# Side-chain swaps in a nanobody against a carrier domain-containing protein

The target is a carrier domain-containing protein from Rhodanobacteraceae.

Target sequence: MTEPQSIDAIRDQVFAIIAKQAKIDVATIRNDSTLKDLGVASLDAIEVIFDIEEHFDIHFPDQGTNFDTDTVQHLIDAVVAAQAAGGEGGAQ

Starting nanobody, numbered sequentially along the chain: QLQLVESGGGLVQAGGSMRLSCAASGSADFTRSGWHRQAPGKQRELVAAIYGEMIGYDDSVKGRFTISRDNTKNTVYLQMNSLKVEDTAVYYCARSTRDAKPKKYWGQGTQVTVSS

The predicted pose of the binder on its target:
């Protein structure tokens, strides 16, 4: 209901977070990029994940997720999935 | 209520070693832990972090610093070896809780001074 973000809006915000944290030009980021291809070291990738979780008020799984080697699209999809799964819990 | 208690800072000679500790009071469960530092006149920067099984280091400390954690003591550590004068900074522990609304907690900071 209230404030569903479009996929495009989520992508743009994810791109902005990546660009800011990794100190890269947002224009170089594509859905099929990986953080590794963008030159984002593991430390910066961890901070991107923290910033995304804080920004969207969500949690990603601790295990089985290698966001630094998967595509940015996978990260966007994970945000959408986490919002859907934790919508009631995440409101707190 | 929840507090991060830092220890281990102080004065050390260049080339020396120092271990910082960051213990959490209470029973909070943390998903992420990291160490930041702020040198005089500089912005606070993240130097090491743990997220689940992922561990990362800033290039300036890679190979010299090691972050680790002991979940039974709810504590995260920063082992600092081969210290350089440019490592002089106030070091801050930052940890994020796992609850529905993630909250980032900061320690009070501990001074690390590396003398030449």
């Amino acid at each position: 209901m209230t404030e569903p973000q479009s996929i495009d809006a989520i992508r743009d915000q994810v791109f902005a977070i990546i660009a800011k944290q990794a100190k890269i030009d947002v224009a170089t980021i594509r859905n099929d990029s990986t953080l590794k291809d963008l030159g984002v070291a593991s430390l910066d990738a961890i901070e991107v994940i923290f910033d995304i979780e804080e920004h969207f008020d969500i949690h990603f799984p601790d295990q089985g997720t290698n966001f630094d080697t998967d595509t940015v699209q996978h990260l966007i999809d994970a945000v959408v999935a986490a919002q859907a799964a934790g919508g009631e819990g995440g409101a707190q | 209520q929840l507090q991060l208690v830092e220890s281990g800072g102080g004065l050390v000679q260049a080339g020396g070693s120092m271990r910082l500790s960051c213990a959490a009071s209470g029973s909070a469960d943390f998903t992420r832990s990291g160490w930041h530092r702020q040198a005089p006149g500089k912005q606070r920067e993240l130097v090491a972090a743990i997220y689940g099984e992922m561990i990362g280091y800033d290039d300036s400390v890679k190979g010299r610093f090691t972050i680790s954690r002991d979940n039974t003591k709810n504590t995260v550590y920063l082992q600092m070896n081969s210290l350089k004068v440019e490592d002089t900074a106030v070091y801050y522990c930052a940890r994020s809780t796992r609850d529905a609304k993630p909250k980032k907690y900061w320690g009070q900071g501990t001074q690390v001074t590396v003398s030449s």

All structures and binding outcomes here come from computed models of the complex, not from measurements.

Design 1. With R98K installed, the nanobody is predicted to bind about as well as the starting design, which remains the current lead. Arg98 in CDR3 forms a salt bridge with target Asp62 and a backbone hydrogen bond to target His59. Lysine keeps the positive charge and both interactions, which probably explains the tie.

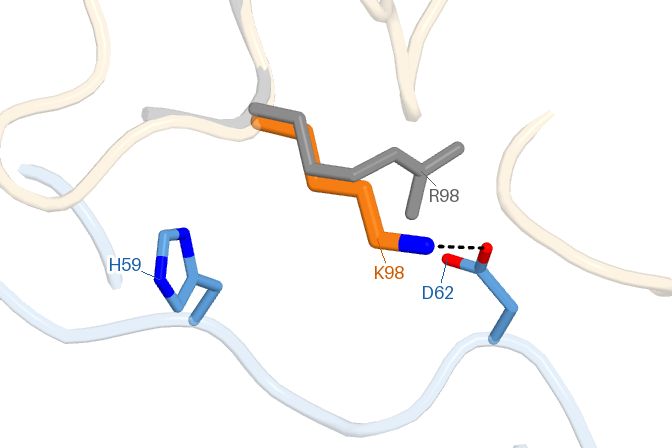
R98K beside target His59 and Asp62, with the old side chain gray, the new one orange and target residues blue. Throughout, dashed lines are the polar contacts of just the one model drawn; the discussion ignores those that don't recur across predictions.

Design 2. Predicted binding suffers with G56V. Gly56 in CDR2 grazes the target's helical residues Ser42, Leu43 and Ile46. The valine variant cannot be placed reliably on the target, so its contacts offer no explanation.

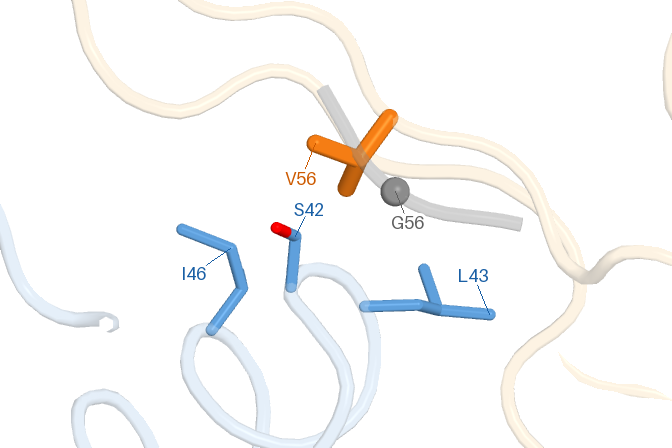
G56V with target Ser42, Leu43 and Ile46.

Design 3. The Y51A variant's modelled grip is looser than the current lead's. Tyr51 in CDR2 lies against target Ile46, Ile49 and Glu53 and hydrogen-bonds to Glu53. Alanine has neither the ring nor the hydroxyl, a likely reason why no dependable complex emerges.

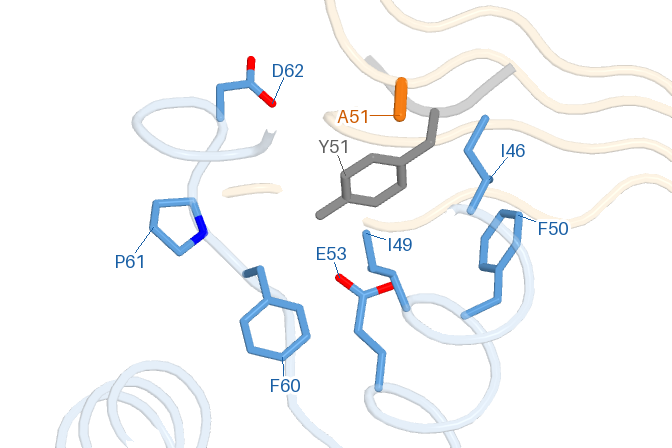
Y51A with nearby target residues, including Ile46, Ile49 and Glu53.

Design 4. The S33K variant's computed affinity is on par with the current lead's. Neither serine nor lysine at this CDR1 position makes a lasting target contact, so the added charge appears to find no partner.

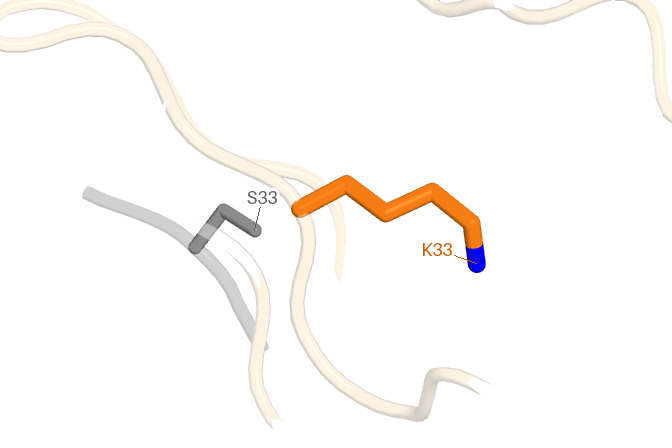
S33K, with no target residue close enough to draw.

Design 5. G56S and K101E together give weaker predicted binding than the current lead. Gly56 skirts target Ser42, Leu43 and Ile46, and Lys101 in CDR3 brushes target Asp57 and His59. Glu101 might repel Asp57, but the variant's position is uncertain and neither swap is tested alone.

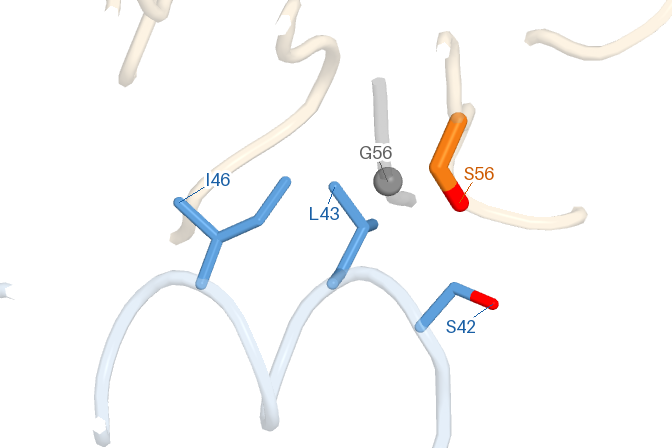
G56S with target Ser42, Leu43 and Ile46.

Design 6. With G56E installed, the nanobody is expected to be an equivalent binder, and the swap is not kept. Glu56 rests against target Ser42, Leu43 and Ile46, which glycine only grazes. Binder Tyr51 and Met54 gain contact with target Phe67, while Met54 loses target Asp68. A long side chain can therefore fit, and size alone seems not to explain the valine result.

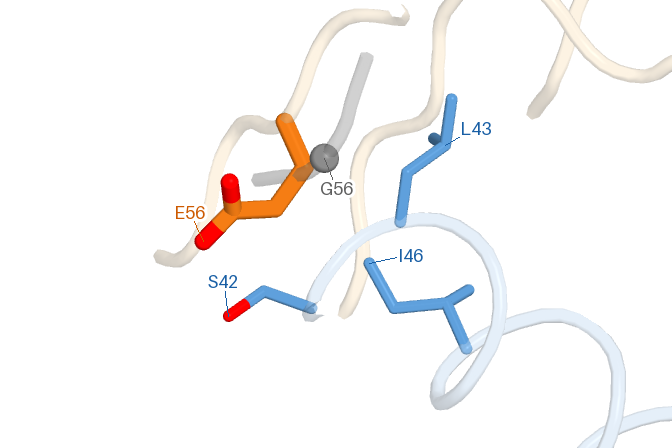
G56E with target Ser42, Leu43 and Ile46.

Design 7. Predicted binding is essentially unaffected by T31L. In CDR1, leucine turns threonine's glancing contact with target Asp62 into closer packing, and binder Lys101 gains a salt bridge to target Asp57. A nonpolar side chain may gain little from covering a carboxylate.

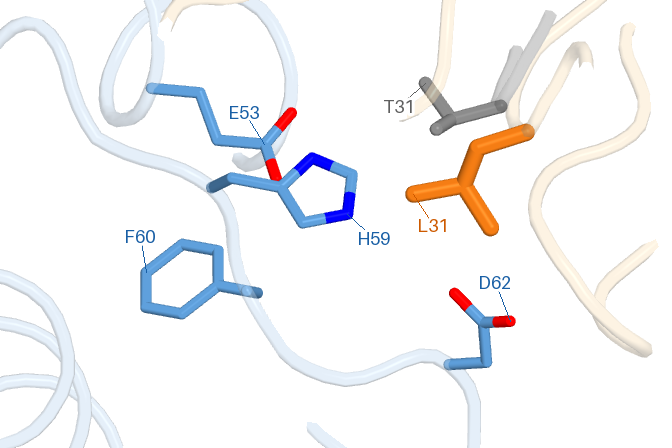
T31L with target Glu53, His59, Phe60 and Asp62.

Design 8. The variant carrying R32K and G56L has a looser modelled grip than the current lead. Arg32 in CDR1 lies against target Phe50, and lysine lacks its flat guanidinium group. Leucine adds bulk where Gly56 approaches target Leu43 and Ile46. The pair yields no reliable binding mode, and either swap could be responsible.

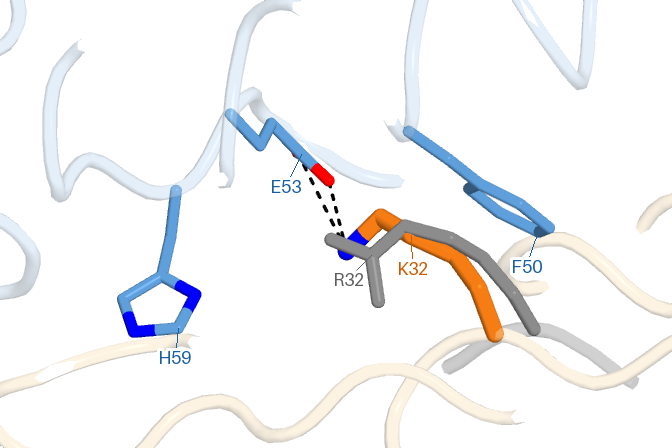
R32K with target Phe50, Glu53 and His59.

Design 9. With A49W and Y51N, computed affinity declines relative to the current lead. Both original CDR2 residues touch target Ile46, and Tyr51 also reaches target Ile49 and Glu53. Tryptophan may crowd the helix while asparagine covers too little of it, but the uncertain model cannot separate these effects.

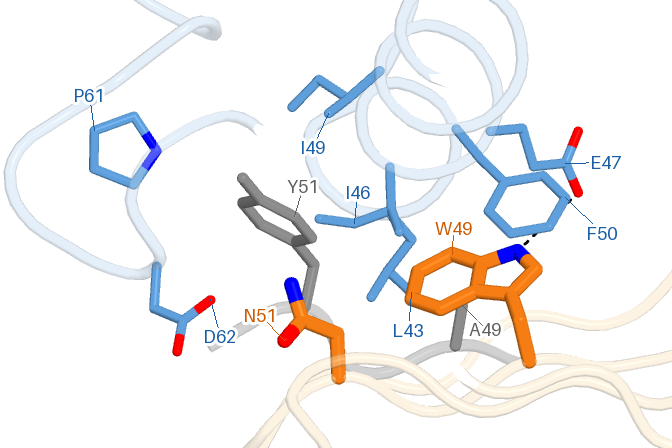
A49W and Y51N with target residues including Leu43, Ile46, Ile49 and Phe50.

Design 10. With R98Y installed, the nanobody is predicted to match the current lead. Tyr98 keeps the backbone hydrogen bond to target His59 and leans against that residue, but gives up the salt bridge to target Asp62. Binder Arg32 now pairs with Asp62 and Thr31 touches it, which may offset the loss.

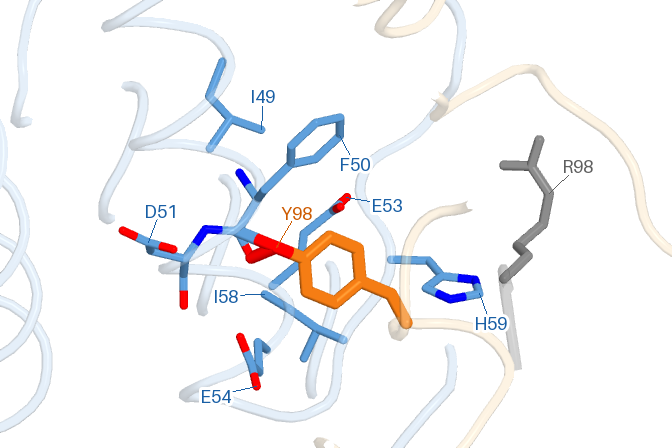
R98Y, with the old binder laid onto the new pose, near target residues including Glu53, Ile58 and His59.

Design 11. Predicted binding improves with D99N, and this design becomes the current lead. Asp99 in CDR3 makes a backbone hydrogen bond to target His59, whereas Asn99 has no steady contact. Binder Met54 gains contact with target Asn66. Removing a negative charge near an acidic surface may help, though the local contacts do not account for the gain.

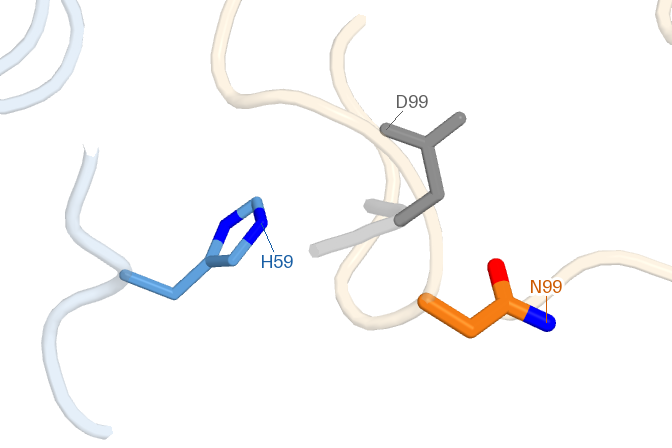
D99N with target His59.

Design 12. The K103R variant's modelled grip is about as tight as the current lead's, and the swap is not kept. Lys103 in CDR3 only brushes target Glu54. Arginine forms a salt bridge with target Asp57 and hydrogen-bonds to the backbone of target Glu53 and Ile58. Meanwhile, binder Met54 loses contact with target Ile49, so lost nonpolar packing may cancel the polar gains.

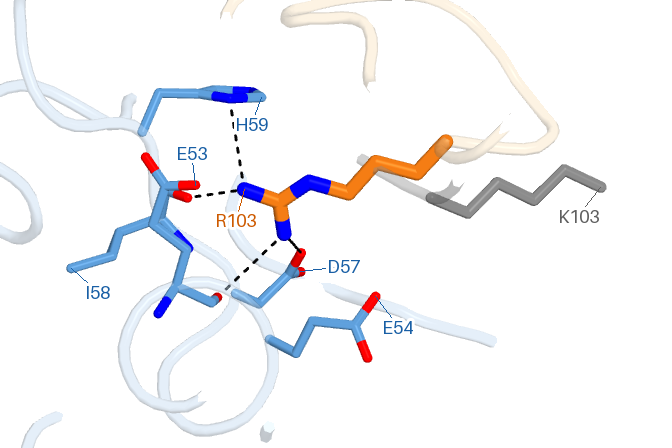
K103R, with the old binder laid onto the new pose, near target Glu53, Glu54, Asp57, Ile58 and His59.

Design 13. The I50T variant's computed affinity falls below the current lead's. Either residue at this CDR2 position makes only marginal contact with target Ile46. However, binder Met54 loses its packing against target Ile49, as does binder Lys104 against target Phe50. The larger, nonpolar isoleucine may help position the binding surface indirectly.

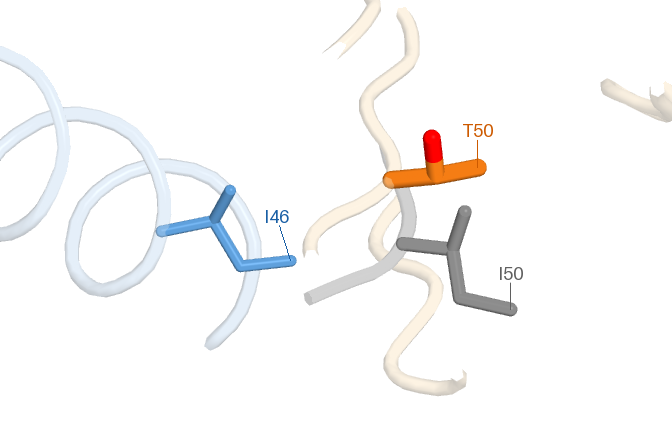
I50T with target Ile46.

Design 14. E53G and R98T together rank below the current lead in predicted binding. Binder Glu53 in CDR2 lightly touches target Gly64, while Arg98 engages target His59 and Asp62. Glycine may loosen the loop and threonine cannot form the salt bridge, but no trustworthy complex is available and neither swap is isolated.

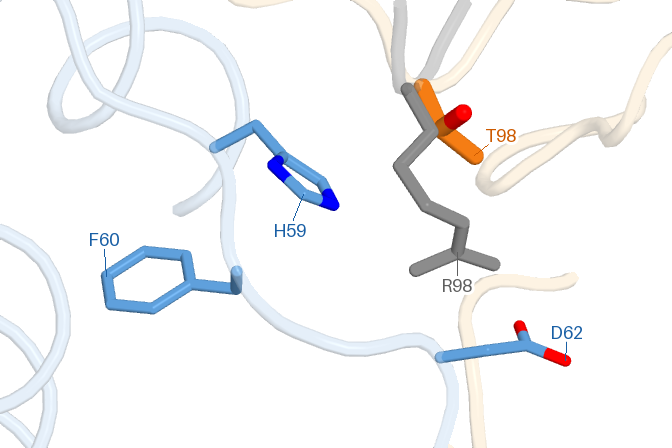
R98T with target His59, Phe60 and Asp62.

Design 15. With R32W and T97S installed, the nanobody is predicted to be a far superior binder, and both swaps join D99N in the current lead. Trp32 retains arginine's contact with target Phe50 and adds a hydrogen bond to target Glu47. Ser97 in CDR3, like threonine, just grazes target His59. Binder Lys101 gains a salt bridge to target Asp57, and Pro102 meets target Glu54. An indole suits neighbouring aromatic and acidic residues, offering both a broad ring and a hydrogen-bond donor, but the gain can only be assigned to the pair.

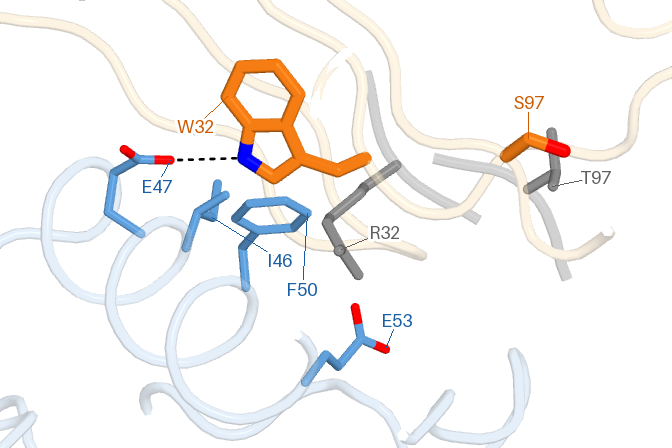
R32W and T97S with target Ile46, Glu47, Phe50 and Glu53.

Design 16. Predicted binding improves with A28Y, which is carried into the current lead. Neither residue at this CDR1 position contacts the target consistently. Binder Trp32 now also lies against target Glu47, while Arg98 loses its backbone hydrogen bond to target His59. The benefit appears indirect, perhaps through the shape of CDR1.

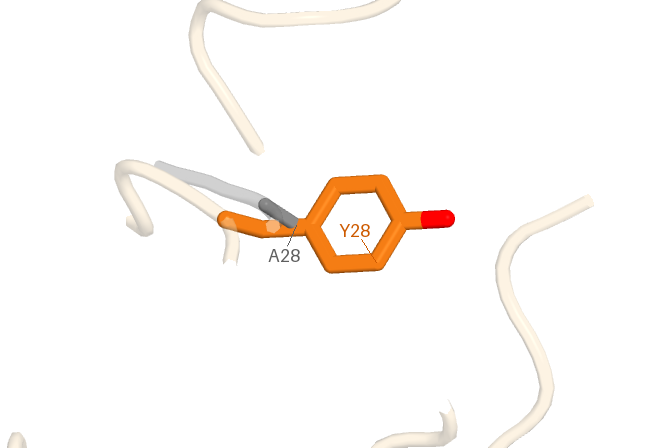
A28Y, with no target residue close enough to draw.

Design 17. The variant carrying Y51I and G56L has a far looser modelled grip than the current lead. Isoleucine cannot reproduce Tyr51's aromatic surface over target Ile46 and Ile49 or its hydrogen bond to target Glu53. Leucine again replaces glycine beside target Leu43. The model settles on no convincing arrangement, and either swap may contribute.

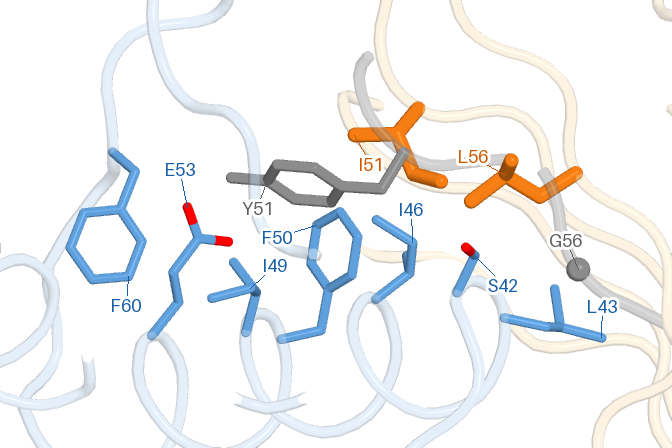
Y51I and G56L with target residues including Leu43, Ile46, Ile49 and Glu53.

Design 18. The G56N variant's computed affinity drops far below the current lead's. Glycine's light contact with target Ser42, Leu43 and Ile46 gives way to a poorly defined complex. Because glutamate is tolerated in the starting design, simple crowding is an incomplete explanation.

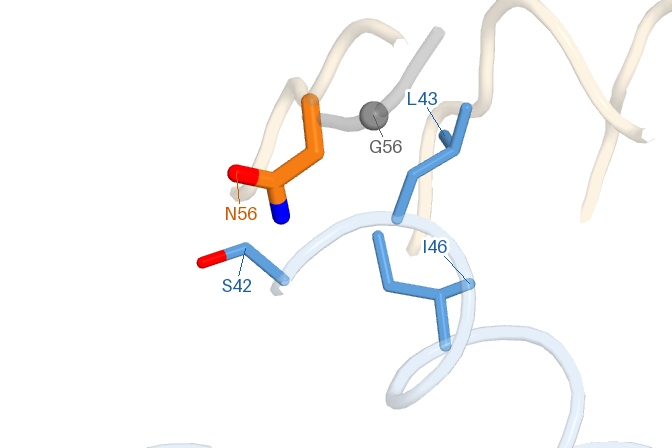
G56N with target Ser42, Leu43 and Ile46.

Design 16 ranks highest overall. It carries A28Y, R32W, T97S and D99N, has a confidently modelled interface, and is predicted to bind far better than the start.

Final sequence: QLQLVESGGGLVQAGGSMRLSCAASGSYDFTWSGWHRQAPGKQRELVAAIYGEMIGYDDSVKGRFTISRDNTKNTVYLQMNSLKVEDTAVYYCARSSRNAKPKKYWGQGTQVTVSS

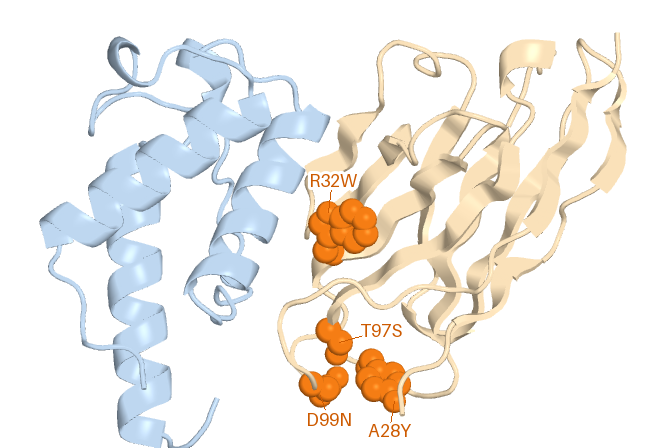
The whole final complex, with the target pale blue, the binder pale orange and side chains that differ from the start as orange spheres.

The predictions favor a binder that covers the target's nonpolar helical face (Leu43, Ile46, Ile49 and Phe50) and offers polar partners to the adjoining acids. Aromatic hydrogen-bond donors do both: binder Trp32 meets target Phe50 and Glu47, and Tyr51 meets target Ile46, Ile49 and Glu53. The binder's framework Leu46, small Ala49 and flexible Met54 extend the nonpolar cover, apparently with support from Ile50.

In CDR3, the favored design pairs Lys101 with target Asp57 and Lys104 with target Glu47, while Ser96 and Lys104 touch target Phe50. Binder Arg98, Pro102 and the backbone of Ala100 hold the target loop around His59. Position 98 accepts lysine or tyrosine in the starting design, and neutral asparagine is preferred to aspartate at 99. Tyr28 helps without steady contact.

The predictions argue against trimming Tyr51 to alanine, replacing Ile50 with threonine, or putting valine or asparagine at position 56, where no tested replacement improves on glycine. Extra contacts alone, as at binder positions 31, 56 and 103, do not ensure tighter predicted binding.